# Side-chain swaps in a nanobody against an Owenweeksia regulator

The surface this nanobody covers is a patch of helix and loop on a putative transcriptional regulator from Owenweeksia hongkongensis. It takes in both ends of the target chain and mixes aliphatic side chains with lysine and arginine. All structures and effects here are computed, not measured.

Target: MVRTGKIKALREQNEMTQEVLADFLNVSQPTYARMESGRQKLRVEQLFLLAHVFRVKPIELIDLSNVL

Starting nanobody: EVQLQASGGGLVQAGGSLRLSCAASGRTDSTYDMAWFRQAPGKEREFVTAILKRDNYPSYTDSVKGRFTISRDNAKNTVYLEMNSLKPEDTAVYYCATLRFEVDDEGYLEIVVRYWGQGTQVTVSS

This is the structural model for those sequences.
Amino acid sequence: MVRTGKIKALREQNEMTQEVLADFLNVSQPTYARMESGRQKLRVEQLFLLAHVFRVKPIELIDLSNVL
Amino acid sequence: EVQLQASGGGLVQAGGSLRLSCAASGRTDSTYDMAWFRQAPGKEREFVTAILKRDNYPSYTDSVKGRFTISRDNAKNTVYLEMNSLKPEDTAVYYCATLRFEVDDEGYLEIVVRYWGQGTQVTVSS
Repeated sequence: MVRTGKIKALREQNEMTQEVLADFLNVSQPTYARMESGRQKLRVEQLFLLAHVFRVKPIELIDLSNVL
Repeated sequence: EVQLQASGGGLVQAGGSLRLSCAASGRTDSTYDMAWFRQAPGKEREFVTAILKRDNYPSYTDSVKGRFTISRDNAKNTVYLEMNSLKPEDTAVYYCATLRFEVDDEGYLEIVVRYWGQGTQVTVSS
């Protein structure tokens, strides 16, 4: 449901560490790493916060290919 | 209940253009989050594009960005897909659909198709 590869690319393009984004989301860095690798789901509020940080619309982080 | 009528498919040469239409009828008192999907022979149905009722900017799958344009005419409850620079890889049955976005009890996003339209065949010859 979430484009985790896009999130990783955006983080790297913005030259941010996982620790910085973990702090922003109020989670541990290991938790953020699991989210970014797709091993843990993001809540919708976390998704919106990431979209805000990366200055993209939330829909750009959503993978609609699995809607079916 | 909503019914979706997709039309505008056909046979075109590579590099050509087509415009698909998807008209919604039934409960016509609201606008919908609308999407186009496609299914090529032997492949699973895949997302192509969406236009959300609350968003001025549509979303596109990477393979169609710059070539396809989704638009909406709210007065007619109709969504259009303008397809330009068509490639043989675009050959598929195209389906329009309405989407429902929900948040479950644990706060996770769920997106489901609420209504499917009938498909319209697009064939792009090389």

Residues are numbered sequentially along each chain, without an antibody numbering scheme. Each mutant is made from, and compared with, the working design: the best so far.

## Leu99→Val

Problem: What does Leu99→Val in the binder's CDR3 do?

Solution: The swap is predicted to be strongly deleterious. Leu99 only grazes the target's Val67, and the mutant has no reliable pose. So light a contact hardly explains the loss; leucine may also support the loop's shape.

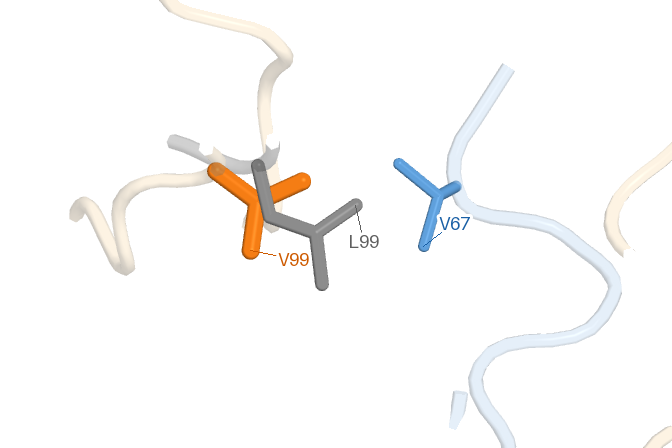
Leu99→Val near the target's Val67, with the old side chain gray, the new one orange and target residues blue. Each close-up shows one of several predicted models, with close polar atoms joined by dashes; the text follows the consensus of the predictions, so the two can differ.

## Leu52→Val

Problem: How does the same shortening in CDR2, Leu52→Val, fare?

Solution: The calculation disfavors it. Leu52 rests against the target's Ile59. Valine may fit that neighbor less well, but the mutant cannot be placed with confidence, so the cause is uncertain.

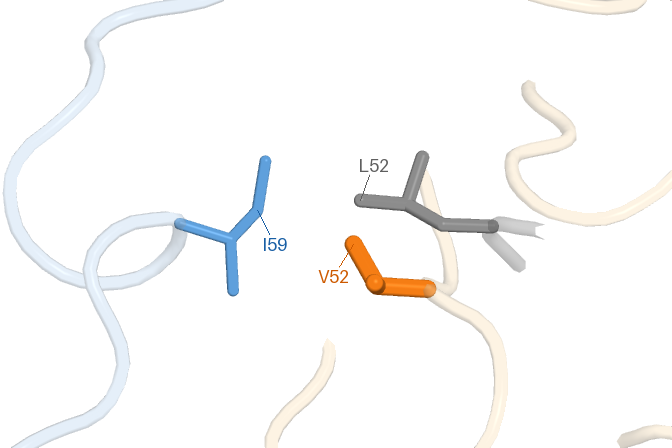
Leu52→Val beside the target's Ile59.

## Tyr108→Asp/Ile111→Phe

Problem: What follows from Tyr108→Asp/Ile111→Phe, both in CDR3?

Solution: The pair is heavily disfavored. Tyr108 lies across the target's Lys41, Leu42 and Arg43, while Ile111 meets its Met1, Leu64 and Val67. No dependable pose emerges. Aspartate gives up a broad packing face and phenylalanine adds bulk; either could be responsible.

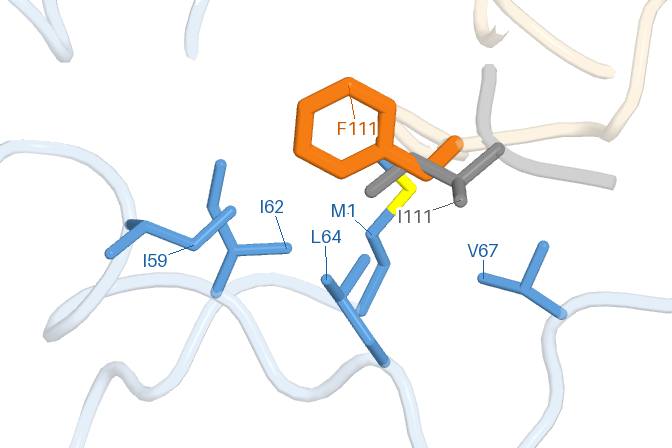
Ile111→Phe among the target's Met1, Ile62, Leu64 and Val67.

## Val103→Thr/Ile111→Tyr

Problem: How does CDR3 take Val103→Thr/Ile111→Tyr?

Solution: A strongly deleterious effect is predicted. Val103 contacts the target's Val44, and both swaps bring hydroxyls to nonpolar sites. The pose is again uncertain. Both mutants with a ring at binder position 111 fare badly, though neither isolates that change.

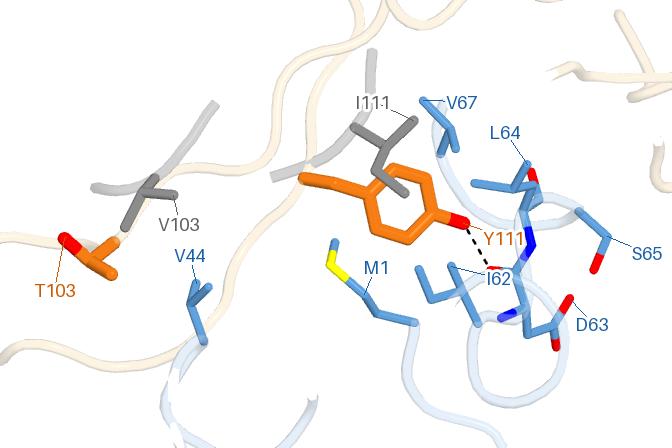
Val103→Thr/Ile111→Tyr with the target's Met1, Val44, Leu64 and Val67.

## Tyr57→Trp

Problem: What about a larger ring in CDR2, Tyr57→Trp?

Solution: This mutant is disfavored. The binder's Tyr57 leans on the target's Lys57, whereas tryptophan yields no trustworthy pose. Aromatic rings can pair well with lysine, but this site may lack room for more bulk.

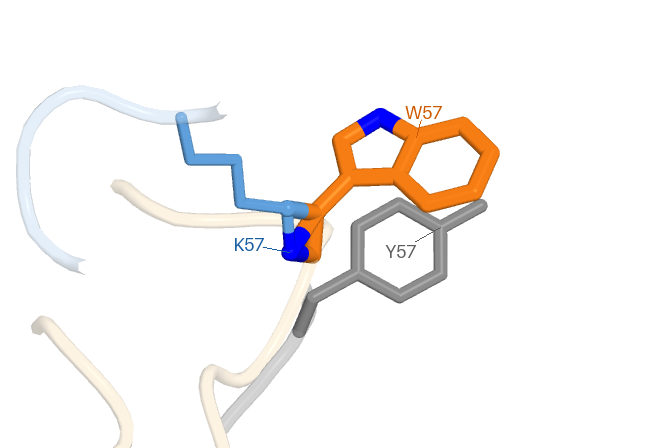
Tyr57→Trp next to the target's Lys57.

## Tyr32→Ser/Asp33→Ala

Problem: What comes of trimming CDR1 with Tyr32→Ser/Asp33→Ala?

Solution: The pair is predicted to be beneficial and enters the working design. Neither position touches the target consistently, before or after. Elsewhere, the binder's Ser59 and Phe101 gain the target's Leu64, while its Arg45 and Trp116 leave Leu68 and its Tyr57 leaves Lys57. The benefit is presumably indirect and cannot be assigned to either swap.

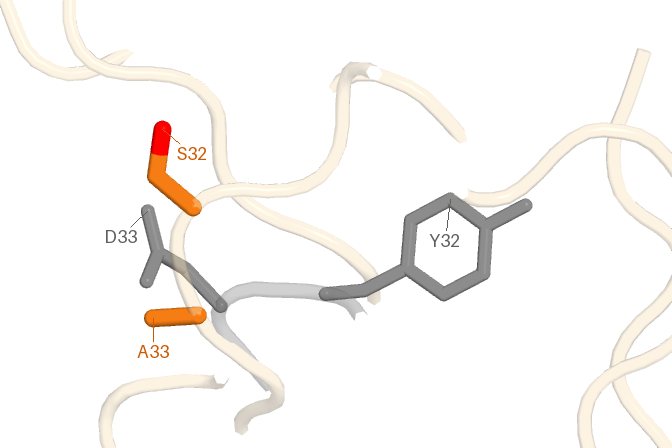
Tyr32→Ser/Asp33→Ala, with the old binder laid onto the new pose and no target residue near enough to draw.

## Pro58→Thr

Problem: What does replacing a CDR2 proline, Pro58→Thr, do?

Solution: The calculation favors it, and it is carried forward. Neither residue makes steady target contact. The binder's Arg45 and Trp116 regain the target's Leu68, while its Ser59 loses Leu64. Removing proline's backbone constraint may let the binder settle differently.

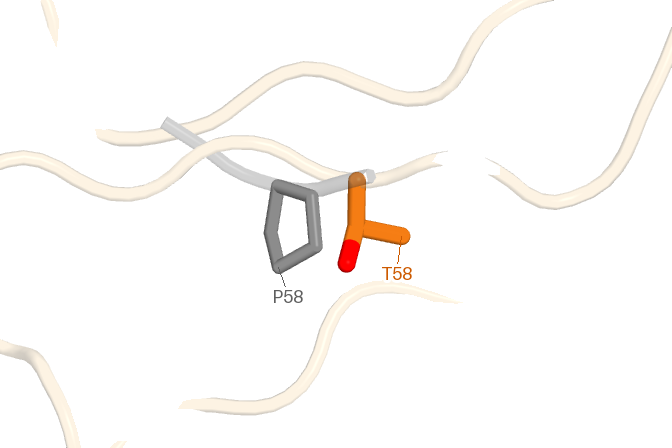
Pro58→Thr, with no target residue close enough to show.

## Ile111→Val

Problem: Does one methyl group in CDR3 matter, as in Ile111→Val?

Solution: Here the swap is predicted to be deleterious. Isoleucine touches the target's Met1 and Val67; valine keeps both and adds Leu64. The contacts do not explain the decline, and more neighbors need not mean a better fit.

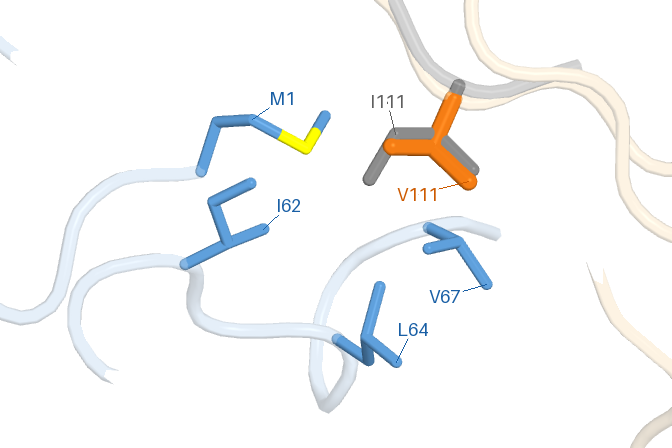
Ile111→Val amid the target's Met1, Ile62, Leu64 and Val67.

## Leu52→Ser

Problem: How does a small polar residue in CDR2, Leu52→Ser, compare?

Solution: It is predicted to be neutral, and leucine stays. Serine still meets the target's Ile59. The binder's Ala50 and Ser59 gain Leu64 and its Tyr57 hydrogen-bonds to Arg3, but its Phe37, Arg45 and Trp116 lose Leu68. These changes may roughly cancel.

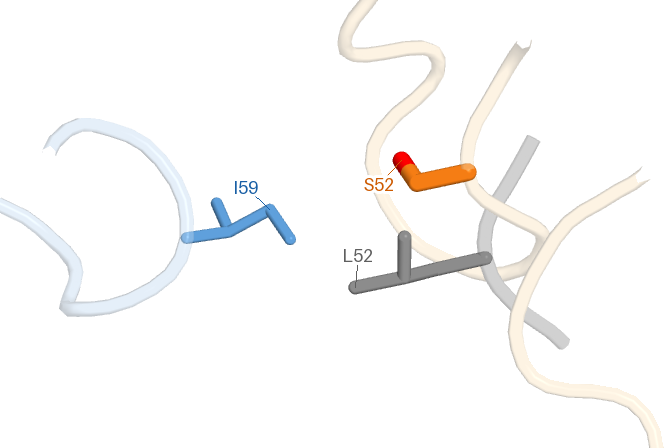
Leu52→Ser facing the target's Ile59.

## Tyr57→Gly

Problem: What happens when Tyr57→Gly removes a CDR2 side chain?

Solution: The swap is favored and joins the working design. Tyrosine by now lies against the target's Ile59 and Glu60; glycine merely brushes Lys57 and Ile59. The binder's Asp55 gains packing and a backbone hydrogen bond with Lys57, and its Ser59 reaches Ile59. Its Phe101 loses Ile59 and Leu64, and its Phe47 loses Ser65. Together with the tryptophan result, this suggests that less bulk lets CDR2 approach more closely.

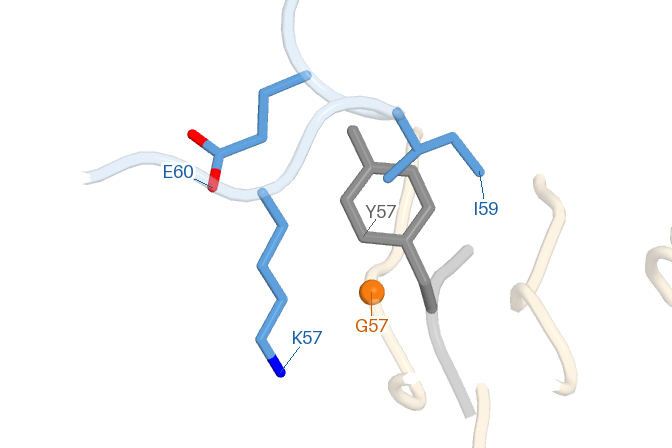
Tyr57→Gly near the target's Lys57, Ile59 and Glu60.

## Ile111→Val with Gly57 present

Problem: What does Ile111→Val do in this updated binder?

Solution: This time the predicted effect is neutral, so isoleucine remains. Valine keeps the target's Leu64 and Val67 but loses Met1, while the binder's Leu99 closes on Leu64, perhaps compensating. The cost of a swap can depend on its background.

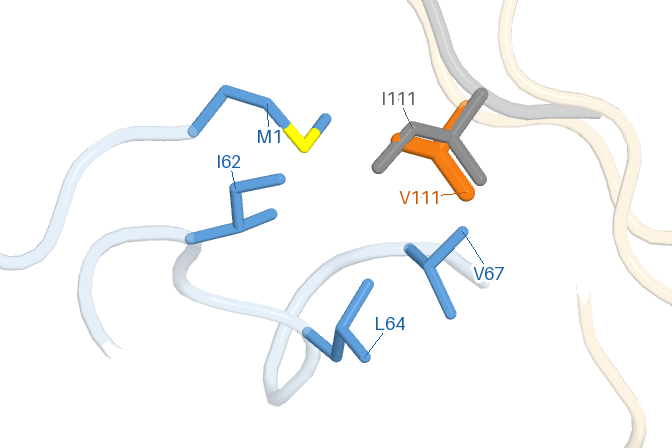
Ile111→Val with the target's Met1, Ile62, Leu64 and Val67.

## Leu99→Gln/Gly107→Thr

Problem: What is the effect of Leu99→Gln/Gly107→Thr in CDR3?

Solution: The calculation strongly disfavors the pair. Glutamine presses on the target's Leu64, which leucine only skims, and threonine retains glycine's backbone hydrogen bond with Val44. The pose shifts, however. The binder's Phe37 and Phe47 gain Ser65 and its Ala50 gains Leu64, while its Phe37 and Arg45 lose Leu68 and its Asp55 loses the bond to Lys57. Either polarity at 99 or reduced backbone freedom at 107 could be the cause.

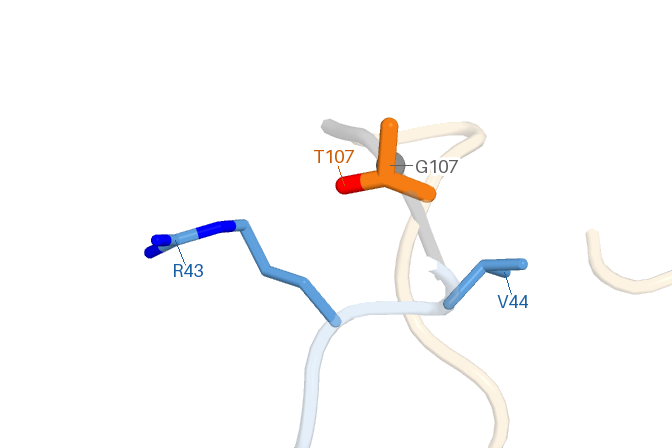
Gly107→Thr beside the target's Arg43 and Val44.

## Leu52→Ile

Problem: What does moving a branch point in CDR2, Leu52→Ile, do?

Solution: It is predicted to be beneficial and is kept. Leucine now scarcely reaches the target's Ile59, whereas isoleucine packs against it. The binder's Phe101 also trades Ile62 for Ile59. Since valine is disfavored and serine neutral in earlier backgrounds, particular shape and context probably matter more than hydrophobicity alone.

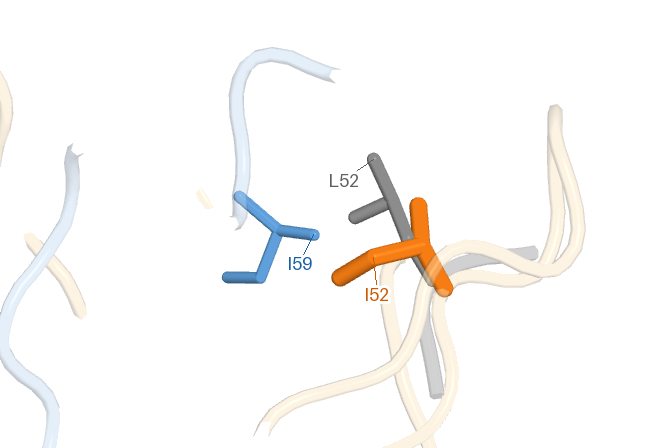
Leu52→Ile next to the target's Ile59.

## Val103→Phe

Problem: How does CDR3 respond to Val103→Phe?

Solution: The mutant is sharply disfavored. Both side chains contact the target's Val44, but the binder's Phe101 loses Ile59. The ring finds no additional partner and may push the loop out of position.

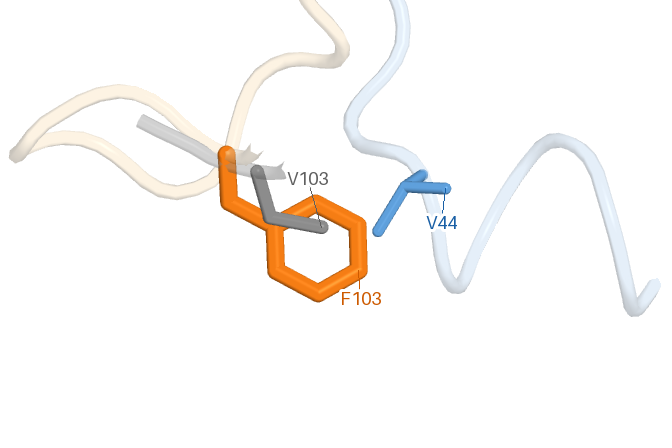
Val103→Phe by the target's Val44.

## Asn56→Leu

Problem: What does a nonpolar residue in CDR2, Asn56→Leu, bring?

Solution: The prediction is deleterious. Asparagine grazes the target's Lys57; leucine grazes Lys57 and Ile59, while the binder's Phe101 comes away from Ile59. Leucine seems to bury too little surface to offset that disturbance.

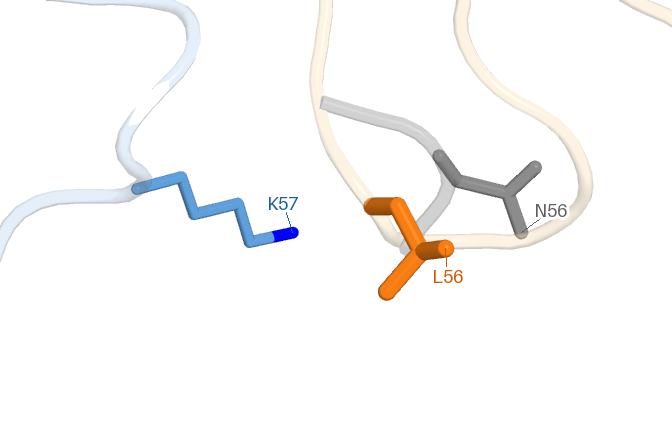
Asn56→Leu near the target's Lys57.

## Leu99→Phe/Phe101→Trp

Problem: What results from enlarging two CDR3 residues, Leu99→Phe/Phe101→Trp?

Solution: The pair is predicted to be strongly deleterious. Phe99 turns a faint contact with the target's Leu64 into packing, and Trp101 extends from Ile59 to Phe48, Pro58 and Ile62. The added contacts do not explain the loss. Crowding is possible, but neither swap is isolated.

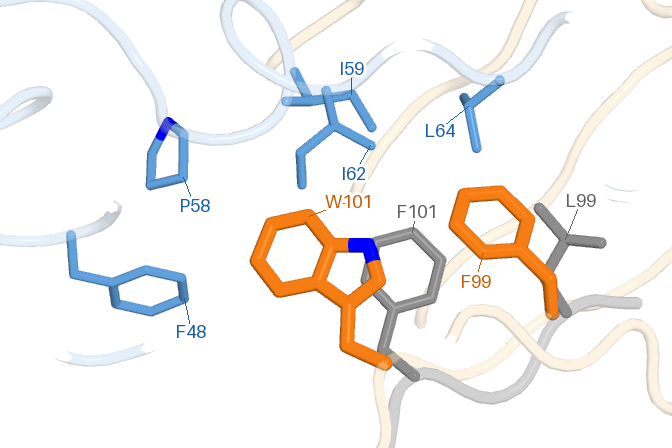
Leu99→Phe/Phe101→Trp among the target's Phe48, Pro58, Ile59, Ile62 and Leu64.

## Phe101→Tyr

Problem: What does one hydroxyl in CDR3, Phe101→Tyr, change?

Solution: The calculation disfavors it by a wide margin. Phenylalanine sits against the target's Ile59, but tyrosine makes only glancing contact with Ile59 and Leu64. The binder's Glu106 gains a backbone hydrogen bond to Arg43, evidently without compensating. These aliphatic surroundings probably suit neither extra length nor a polar tip.

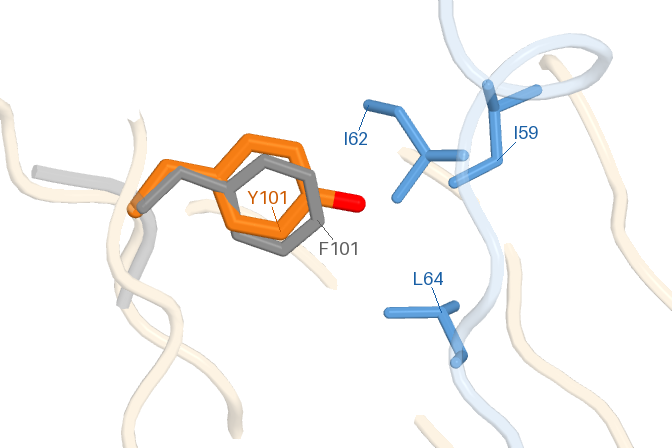
Phe101→Tyr with the target's Ile59, Ile62 and Leu64.

## Arg54→Ile/Ser59→Phe

Problem: How does Arg54→Ile/Ser59→Phe in CDR2 fare?

Solution: A large deleterious effect is predicted. Binder position 54 has no steady target contact in either form. Ser59 hydrogen-bonds to the target's Arg3, whereas phenylalanine packs against Leu64 instead, and the binder's Asp55 loses its bond to Lys57. Losing these polar links may explain the result, though the two swaps cannot be separated.

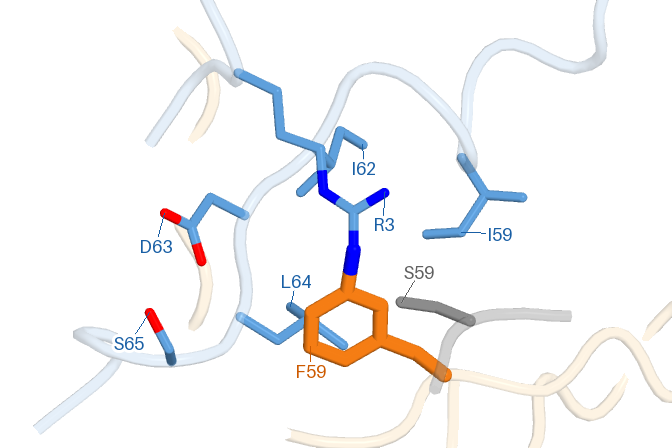
Ser59→Phe near the target's Arg3, Ile59 and Leu64.

## What this target wants from a binder

The best design overall carries Tyr32→Ser/Asp33→Ala/Leu52→Ile/Tyr57→Gly/Pro58→Thr. The calculation strongly favors it over the start and models its interface with confidence.

Final nanobody: EVQLQASGGGLVQAGGSLRLSCAASGRTDSTSAMAWFRQAPGKEREFVTAIIKRDNGTSYTDSVKGRFTISRDNAKNTVYLEMNSLKPEDTAVYYCATLRFEVDDEGYLEIVVRYWGQGTQVTVSS

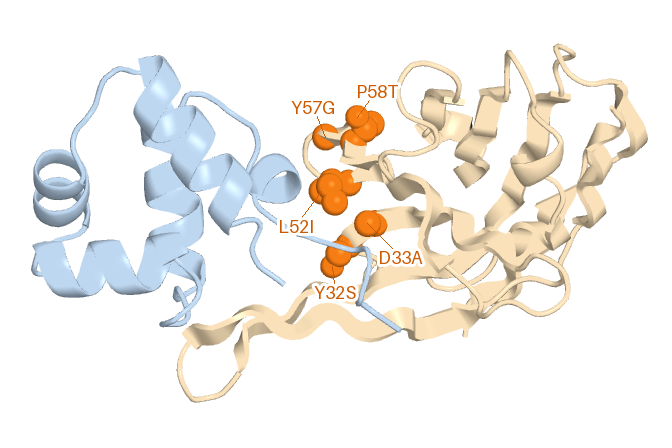
The final complex, with the target pale blue, the binder pale orange and side chains that differ from the start as orange spheres.

The predictions favor keeping CDR3 as it starts. The binder's Phe101 covers the target's Ile59, compact Val103 meets Val44, and Gly107 bonds backbone to backbone with Val44. Aromatic Tyr108 spans the target's Lys41 to Arg43, while aliphatic Leu109 and Ile111 together cover its Met1, Val44, Ile62, Leu64 and Val67. Leucine is also preferred at binder position 99, despite its light contact. The framework's Phe37, Arg45, Phe47 and Trp116 supply broad surfaces for the target's tail, from Leu64 to Leu68.

In CDR2, the predictions favor Ile52 against the target's Ile59, glycine at 57, threonine at 58, and polar Asp55 and Ser59 bonding to the target's Lys57 and Arg3. In CDR1, they favor the small Ser32 and Ala33 as a pair. The binder's Lys65 remains near the like-charged Arg3 of the target, an untested possible weakness.

The calculations argue against larger rings at binder positions 57 and 103, a hydroxyl at 101 and leucine at 56, and, less certainly, against aromatics at 59, 99 and 111. They favor a close fit of moderately sized nonpolar side chains, with room left for CDR2 to make its hydrogen bonds.